Designing an antibody Fv against a Myb-like domain

How can one binding surface satisfy exposed hydrophobic side chains, a polar loop and charges of both signs? That is the problem at this site on a Myb-like domain-containing protein from Pentapetalae, where helices present methionine, leucine and tyrosine alongside lysine and acidic residues.

Target sequence: MTKVWFSTYPAIPQLRRKKLPWTREEEEKLKEGFQMYSSLNEKSIPWKNILDYGESVFQKGRTPMDLKDKWRNICKGSLKL

Starting Fv: VH: QVQLVQSGAEVKKPGSSVKVSCKASGGTSSNNTISWVRQAPGQGLEWMGWININNGNTNYAQKFQGRVIITADESSNTAYMELNSLKSEDTAVYYCAKANFLSDSGDSNAGVIIFDIWGQGTMVTVSS VL: DIVLTQTPLSLPVSLGDQASISCRSSQSLVDSDGLTFLHWYLQKPGQSPKLLIYKGSDRFSGVPDRFSGSGSGTDFTLKISRVEAEDLGVYFCSQGRNIRSFTFGAGTKLELK

A model of the two together, with the target as the first chain:
């Protein structure tokens, strides 16, 4: 009787969770946070403070870089119009 | 260094309004966010709201929502606070203070907001 | 709004004493990265408030090293190792974690016995 009890450690199943698309609520919170924070720090936008400000709305796992990248995309869309 | 100079003392009747000015002068003014904070006689400090002079964006404390109007004139680098429907409990010294963002060491994405430069205060007395 | 509770409200001292002032918040003032949103101001008699300590423990420019701040989460302390006459006045803790809601403690009056 051969028992194969040992499973290999799962190949990172939870680390490959896909991020959800941005919701309209998230986009509106980002715009709000940007307006509130953007002029407070002359040298850069405090994306971490904006993330903390919108904690109850932003998807779990959003990062300051995610907010920065999303904002850049919003600005590109506006300029093209 | 930035200096904040406020308008003079005011005596008002209940039900009226007051408008206090705060002129920022000196220094480099790339970030001009001005808060209003009041202090009743013998009491603590109470934040009322702020304005960014350059873009006109405002935030109001919930207690003062609907009673306070904060405005600015960018050309004169002056902020204004107007408080309506005055009551005797509005008797206080009204301060303007510059809000400043202090970055966390090694992380320009994060920081705190403090009030590092204050005006001299404006006494507003509401007498019944 | 985050409520800040200071104790004591009045602190009589002799010059040269150590002094300790407590501030307790109704919610955590420390984020997941350890950034602390609790600050201390001193208002000397007849003057506007001045910043002493920010981020719980960082001394603002020109503040003597006899002032120290400590604490985490909801409990914070300001200490003065050796009180001088110029230290007399009212000490306020403050927080601004949500920039739509800045709040202050009721103040602690440091005064001579």
């Amino acid at each position: 009787m051969t028992k194969v009890w040992f499973s290999t450690y799962p190949a990172i199943p939870q680390l490959r969770r896909k991020k959800l698309p941005w919701t309209r609520e998230e986009e509106e919170k980002l715009k709000e946070g940007f307006q509130m924070y953007s002029s407070l720090n002359e040298k850069s936008i405090p994306w971490k403070n904006i993330l903390d400000y919108g904690e109850s709305v932003f998807q779990k796992g959003r990062t300051p870089m995610d907010l920065k990248d999303k904002w850049r995309n919003i600005c590109k869309g506006s300029l093209k119009l | 260094q930035v200096q904040l100079v406020q308008s003079g003392a005011e005596v008002k009747k209940p039900g009226s309004s007051v408008k206090v000015s705060c002129k920022a002068s000196g220094g480099t003014s790339s970030n001009n966010t001005i808060s209003w904070v009041r202090q009743a006689p013998g009491q603590g400090l109470e934040w009322m709201g702020w304005i960014n002079i350059n873009n006109g964006n405002t935030n109001y404390a919930q207690k003062f929502q609907g009673r306070v109007i904060i405005t600015a004139d960018e050309s004169s680098n002056t902020a204004y606070m107007e408080l309506n429907s005055l009551k005797s409990e509005d008797t206080a010294v009204y301060y303007c203070a510059k809000a400043n963002f202090l970055s966390d060491s090694g992380d320009s994405n994060a920081g705190v907001i403090i009030f590092d430069i204050w005006g001299q205060g404006t006494m507003v007395t509401v007498s019944s | 709004d985050i409520v800040l509770t200071q104790t004591p409200l009045s602190l009589p001292v002799s010059l040269g004493d150590q002094a300790s002032i407590s501030c307790r918040s109704s919610q955590s003032l420390v984020d997941s990265d350890g950034l602390t949103f609790l600050h201390w101001y001193l208002q000397k008699p007849g003057q506007s408030p001045k910043l002493l300590i920010y981020k719980g423990s960082d001394r603002f420019s020109g503040v003597p090293d006899r002032f120290s701040g400590s604490g985490s989460g909801t409990d914070f302390t300001l200490k003065i190792s050796r009180v001088e006459a110029e230290d007399l006045g009212v000490y306020f803790c403050s927080q601004g974690r949500n920039i739509r809601s800045f709040t202050f403690g009721a103040g602690t009056k440091l005064e001579l016995k």

Binder residues carry the prefix H: (heavy chain) or L: (light chain), and target residues have none. Numbering is sequential along each chain and follows no antibody scheme. All structures and binding effects here are computed, and would need experiments to confirm them. Each step modifies the current lead, initially the starting Fv, and is compared with it.

Step 1. What does H:N52W/H:F101Q/L:R97V/L:N98V do to binding? Prediction: The variant is expected to be a much weaker binder. In the current lead, H:F101 rests against L40, N41, P46 and N49, H:N52 hydrogen-bonds to S39, L:R97 forms a salt bridge with D52, and L:N98 grazes Y53. The variant cannot be placed reliably, so lost aromatic packing and charge pairing are only plausible causes.

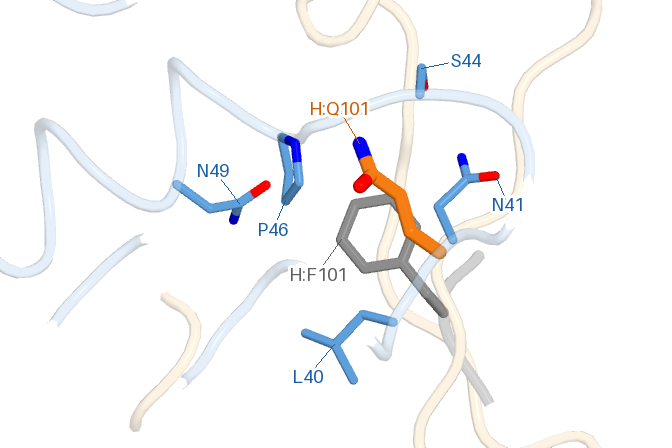
H:F101Q beside L40, N41, S44, P46 and N49, with the old side chain gray, the new one orange and target residues blue. Dashes in these pictures mark polar contacts in a single prediction; some don't hold up in repeat predictions, and the text doesn't count them.

Step 2. How does H:S108D/H:I113R/L:F37E/L:R97Y fare? Prediction: It underperforms badly in silico. Originally, the H:S108 backbone bonds to S44, H:I113 lies against L40, and L:F37 brushes N49. No dependable structure emerges, but placing a charge beside hydrophobic L40 and removing the partner of D52 could both be costly.

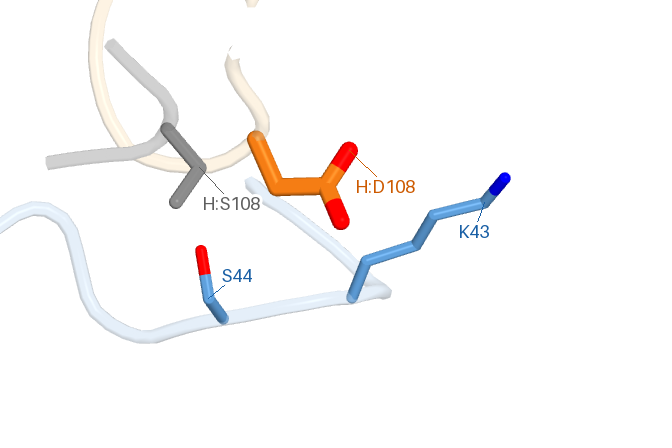
H:S108D near K43 and S44, with the variant superimposed on the current lead's pose.

Step 3. What follows from H:N31T/H:G111I/L:S32N/L:I99M? Prediction: Predicted affinity is far lower. In the current lead, H:N31 bonds to the L40 backbone, L:I99 covers M36 and Y37, and L:S32 skims K48. H:G111 hydrogen-bonds to N49 through its backbone, a close approach that a branched side chain might obstruct, although the variant's geometry is too uncertain to tell.

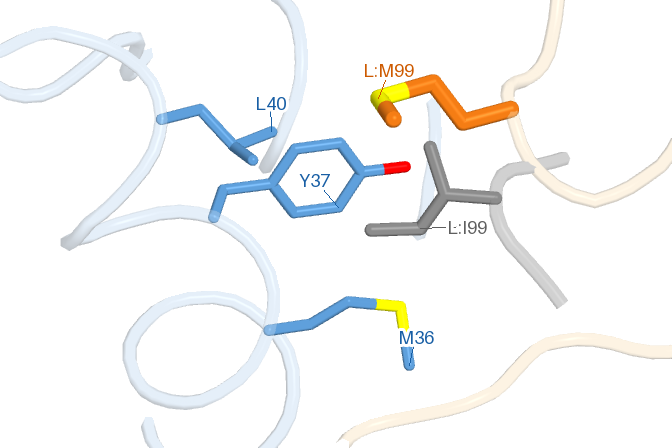
L:I99M with M36, Y37 and L40.

Step 4. Does H:W50N/H:F101L/H:G111Y/L:D31E help or hurt? Prediction: The set is predicted to be strongly deleterious. It removes a tryptophan at the edge of L40, trades the H:F101 ring for a smaller side chain, adds bulk beside N49 and lengthens an acid paired with K48. Without a credible bound model, the blame cannot be divided.

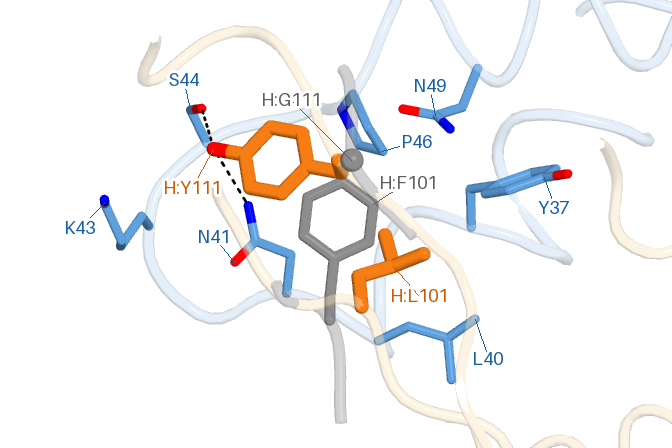
H:F101L and H:G111Y amid target residues including Y37, L40, P46 and N49.

Step 5. What is the effect of H:N31H/H:N55T/H:F101T? Prediction: This Fv is predicted to bind far more weakly. H:N55 hardly reaches S39, whereas H:N31 and H:F101 both engage L40. The new contacts are unresolved, but small, polar threonine probably cannot cover the surface that phenylalanine does.

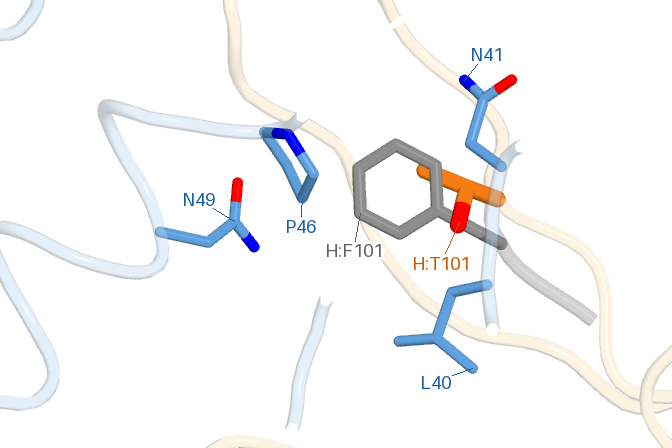
H:F101T with L40, N41, P46 and N49.

Step 6. How does H:N109S compare? Prediction: It is predicted to be neutral, and the current lead stays. Asparagine and serine make the same backbone-to-backbone hydrogen bonds with W47 and K48, which likely explains why this exchange of side chains matters little.

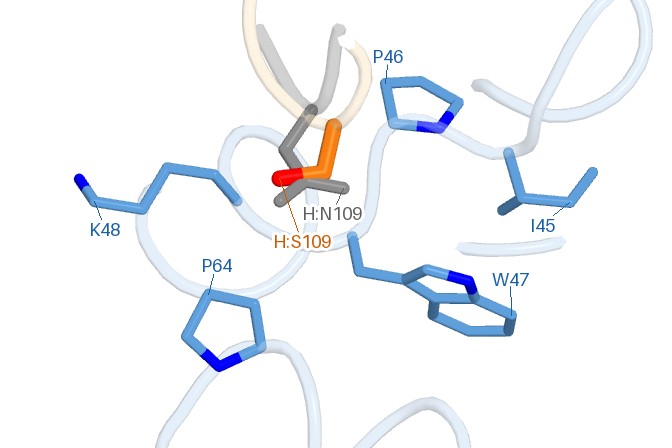
H:N109S beside I45, P46, W47, K48 and P64.

Step 7. What happens with H:T33S/H:F101L/H:G111L/L:R97D? Prediction: A much weaker binder is expected. The changes trim H:T33 and H:F101 where they meet L40, enlarge the glycine at N49, and put an acid where arginine paired with D52. Poorer packing, crowding and repulsion are all possible, since the binding mode is left undefined.

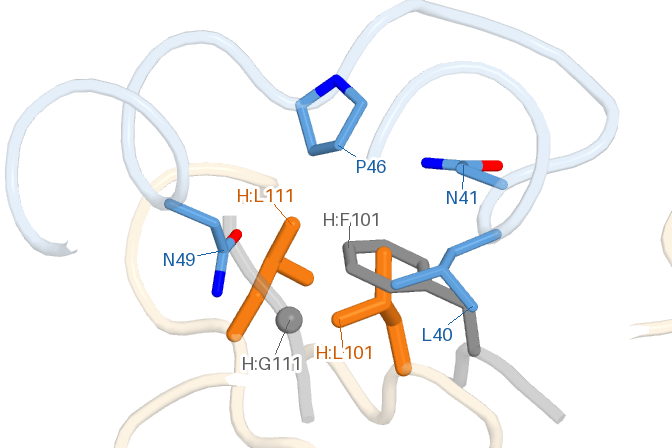
H:F101L and H:G111L with L40, N41, P46 and N49.

Step 8. What does H:T33I/H:N100S/H:N109S do? Prediction: Predicted affinity is higher, and this becomes the current lead. H:I33 meets L40 as threonine did, but with a wholly nonpolar side chain. H:S100, like the asparagine before it, has no lasting target contact, and H:S109 keeps the backbone bonds. Elsewhere, the H:N57 side chain replaces H:N52 as the partner of S39, and L:D31 loses its salt bridge to K48. Because H:N109S alone is neutral, the gain probably involves the other changes, perhaps through better burial of L40.

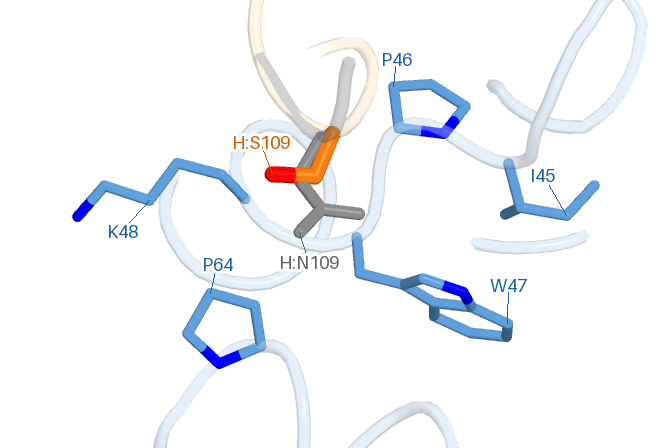
H:N109S with I45, P46, W47, K48 and P64.

Step 9. How does H:F101G/H:S109Q/L:S32R fare? Prediction: It underperforms by a wide margin in silico. Glycine removes the ring lying on L40, N41 and P46, while arginine brings positive charge to where L:S32 hydrogen-bonds with K48. Glutamine could in principle keep the backbone bonds of H:S109, but the modelled complex is too unreliable to say.

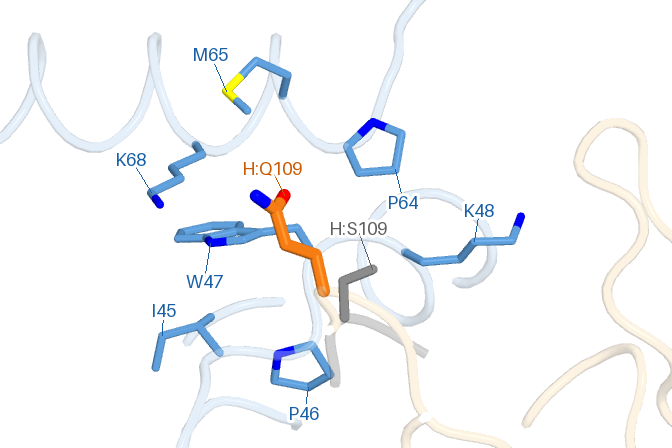
H:S109Q near I45 through K48, P64, M65 and K68.

Step 10. What is the effect of H:S108P? Prediction: Predicted affinity is about the same, and the change is not kept. Serine bonds to N41 and S44 through its backbone and to S44 through its hydroxyl, while proline retains only a backbone bond to S44. A restored salt bridge from L:D31 to K48 and a backbone bond from L:I99 to Y37 may compensate.

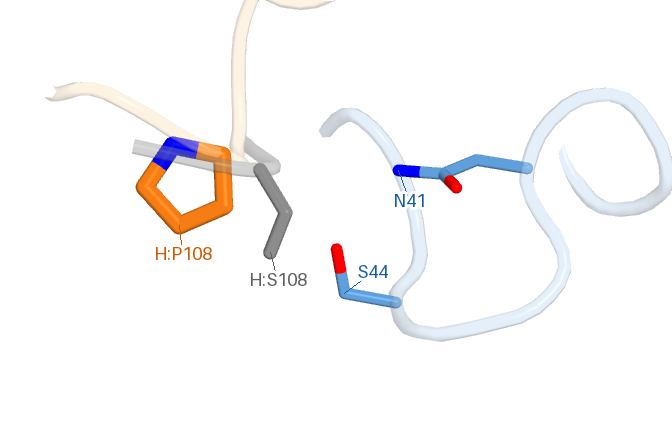
H:S108P beside N41 and S44.

Step 11. Does H:S109T alter binding? Prediction: It is predicted to be neutral, so serine stays. Threonine preserves the main-chain pairing with W47 and K48. Asparagine, serine and threonine all serve here, suggesting that the backbone does the work.

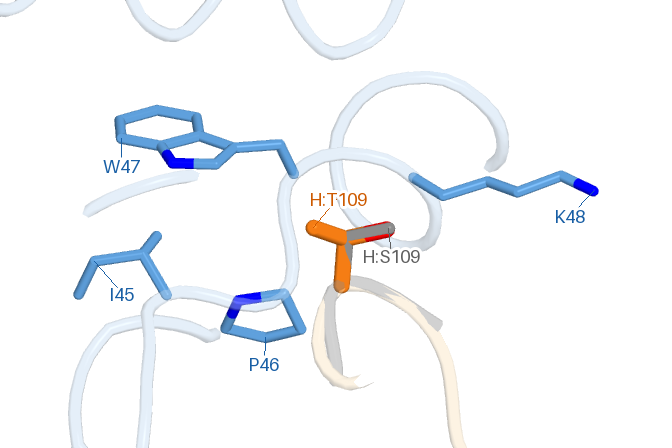
H:S109T beside I45, P46, W47 and K48.

Step 12. What follows from H:S30Y/L:D33G/L:I99L? Prediction: The variant is predicted to bind more weakly. Tyrosine gives up serine's hydrogen bond to E42, but spreads over S39 through E42 and bonds to the N41 backbone. Meanwhile, L:G33 loses the salt bridge to K48, and L:L99 holds M36 and Y37 but no longer L40. These losses may outweigh the added aromatic surface.

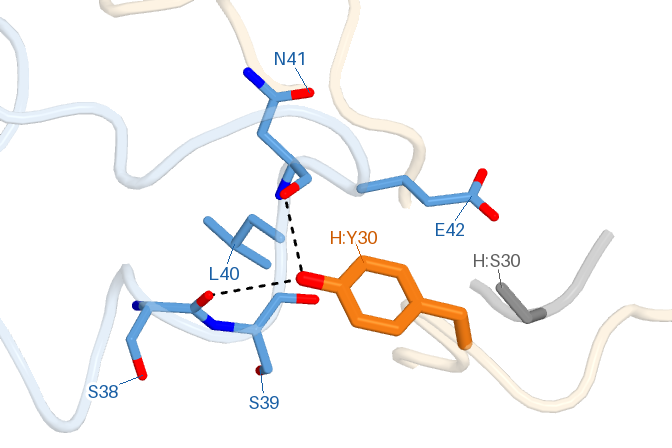
H:S30Y with S38, S39, L40, N41 and E42.

Step 13. How does H:N57L compare? Prediction: It is expected to be a stronger binder and becomes the current lead. A hydrogen bond to S39 gives way to packing against Q35 and M36, and H:W50 shifts its contact from L40 to M36. This lone change earns the credit. An exposed hydrogen bond competes with water, so covering the methionine with leucine is plausibly worth more.

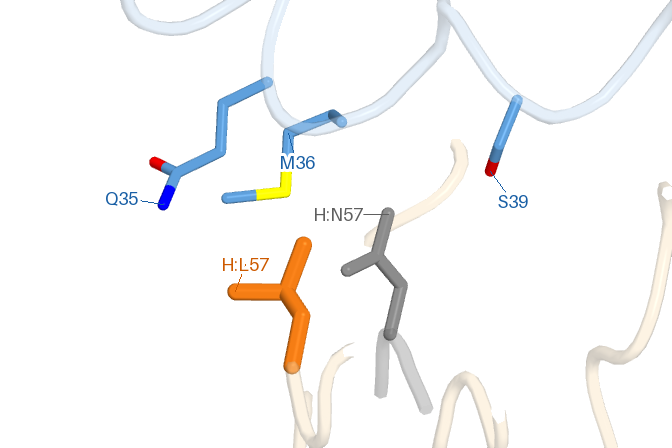
H:N57L beside Q35, M36 and S39.

Step 14. What happens with H:F101R/L:D31S/L:R97G? Prediction: The combination is predicted to be severely deleterious. It puts a charge on the patch around L40 and P46 and removes side chains that form salt bridges with K48 and D52. No trustworthy arrangement is found, and any of these changes could contribute.

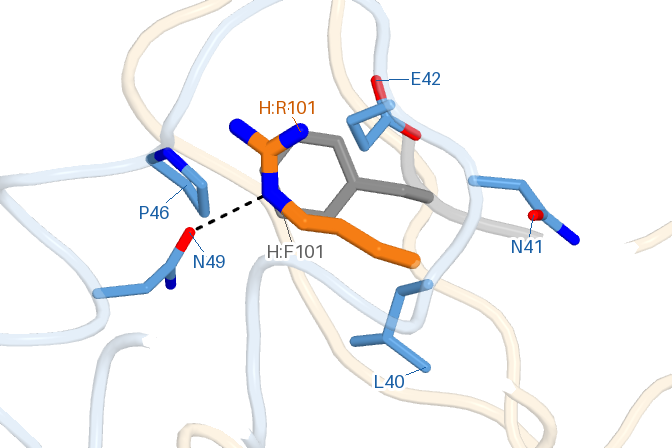
H:F101R with L40, N41, E42, P46 and N49.

Step 15. What does H:S29L/H:A110L/H:I113M/L:D31T do? Prediction: It performs about equally in silico and is not carried forward. H:L110 extends alanine's contact with K48 to N49, H:M113 still meets L40, and H:L29 finds no steady partner. L:T31 cannot form a salt bridge with K48, but H:D107 now does, while H:S30 lets go of E42. Gains and losses seem to cancel.

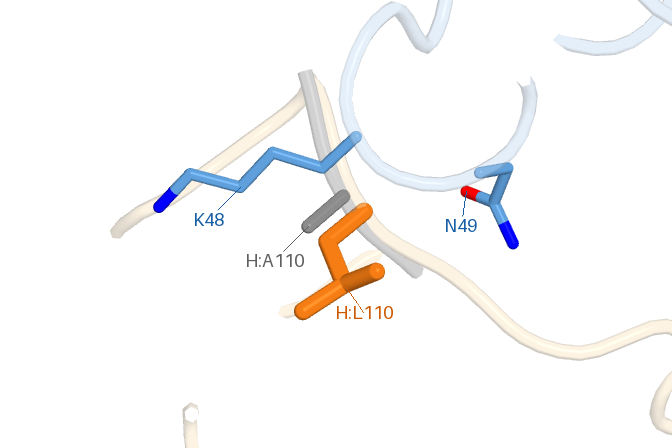
H:A110L beside K48 and N49.

Step 16. How does H:S30R/H:A99L/H:S103E/H:D116G fare? Prediction: It is predicted to bind more tightly and becomes the current lead. Where serine only brushed N41, the longer H:E103 lies against it and forms a hydrogen bond. H:R30 bonds to E42 through its backbone, with no salt bridge, and H:S29 takes up the side-chain hydrogen bond to E42. Neither H:A99L nor H:D116G involves a persistent target contact, though they might influence loop shape. No single change can be credited.

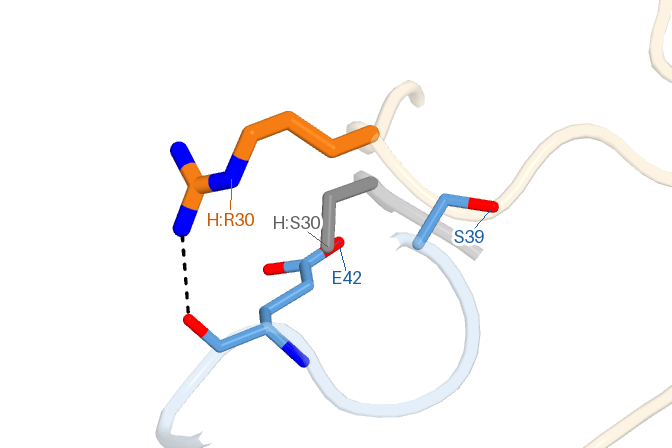
H:S30R beside S39 and E42.

The best design overall comes from step 16 and carries H:S30R/H:T33I/H:N57L/H:A99L/H:N100S/H:S103E/H:N109S/H:D116G, with the light chain unchanged. Its predicted affinity is far higher than that of the starting Fv.

Final sequence: VH: QVQLVQSGAEVKKPGSSVKVSCKASGGTSRNNIISWVRQAPGQGLEWMGWININNGLTNYAQKFQGRVIITADESSNTAYMELNSLKSEDTAVYYCAKLSFLEDSGDSSAGVIIFGIWGQGTMVTVSS VL: DIVLTQTPLSLPVSLGDQASISCRSSQSLVDSDGLTFLHWYLQKPGQSPKLLIYKGSDRFSGVPDRFSGSGSGTDFTLKISRVEAEDLGVYFCSQGRNIRSFTFGAGTKLELK

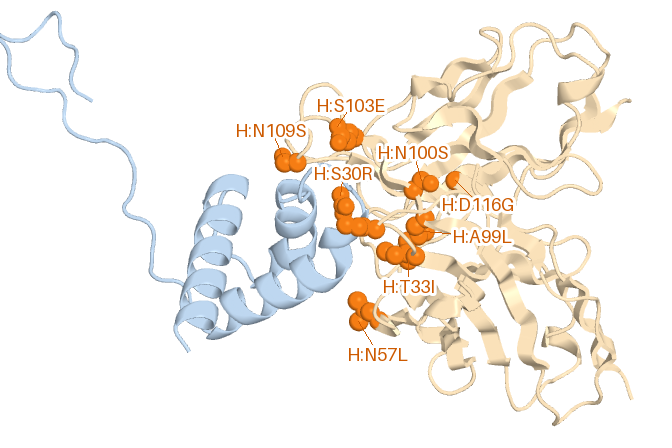
The whole final complex, with the target pale blue, the binder pale orange and side chains that differ from the start as orange spheres.

What does this target want from a binder? The predictions favor nonpolar cover for L40 and M36. H:I33, H:F101, H:I113 and L:I99 gather around L40, while H:W50 and H:L57 meet M36, with H:N57L the only gain traced to a single change.

Along the target's loop and the following helix, they favor hydrogen bonding: H:S29 and the H:R30 backbone with E42, H:E103 with N41, and the backbones of H:S108, H:S109 and H:G111 with S44, W47, K48 and N49. Proline is tolerated in place of H:S108, as are asparagine and threonine in place of H:S109. The light chain supplies complementary charges, with L:D31 and L:D33 at K48, L:R97 at D52 and L:R100 at E32, although L:D31 appears replaceable when another acid reaches K48.

The predictions argue against replacing the aromatic H:F101, adding bulk at H:G111 or removing the positive charge of L:R97. Every variant that does so is predicted to bind far more weakly, but each also carries other changes, so these cautions remain inferences.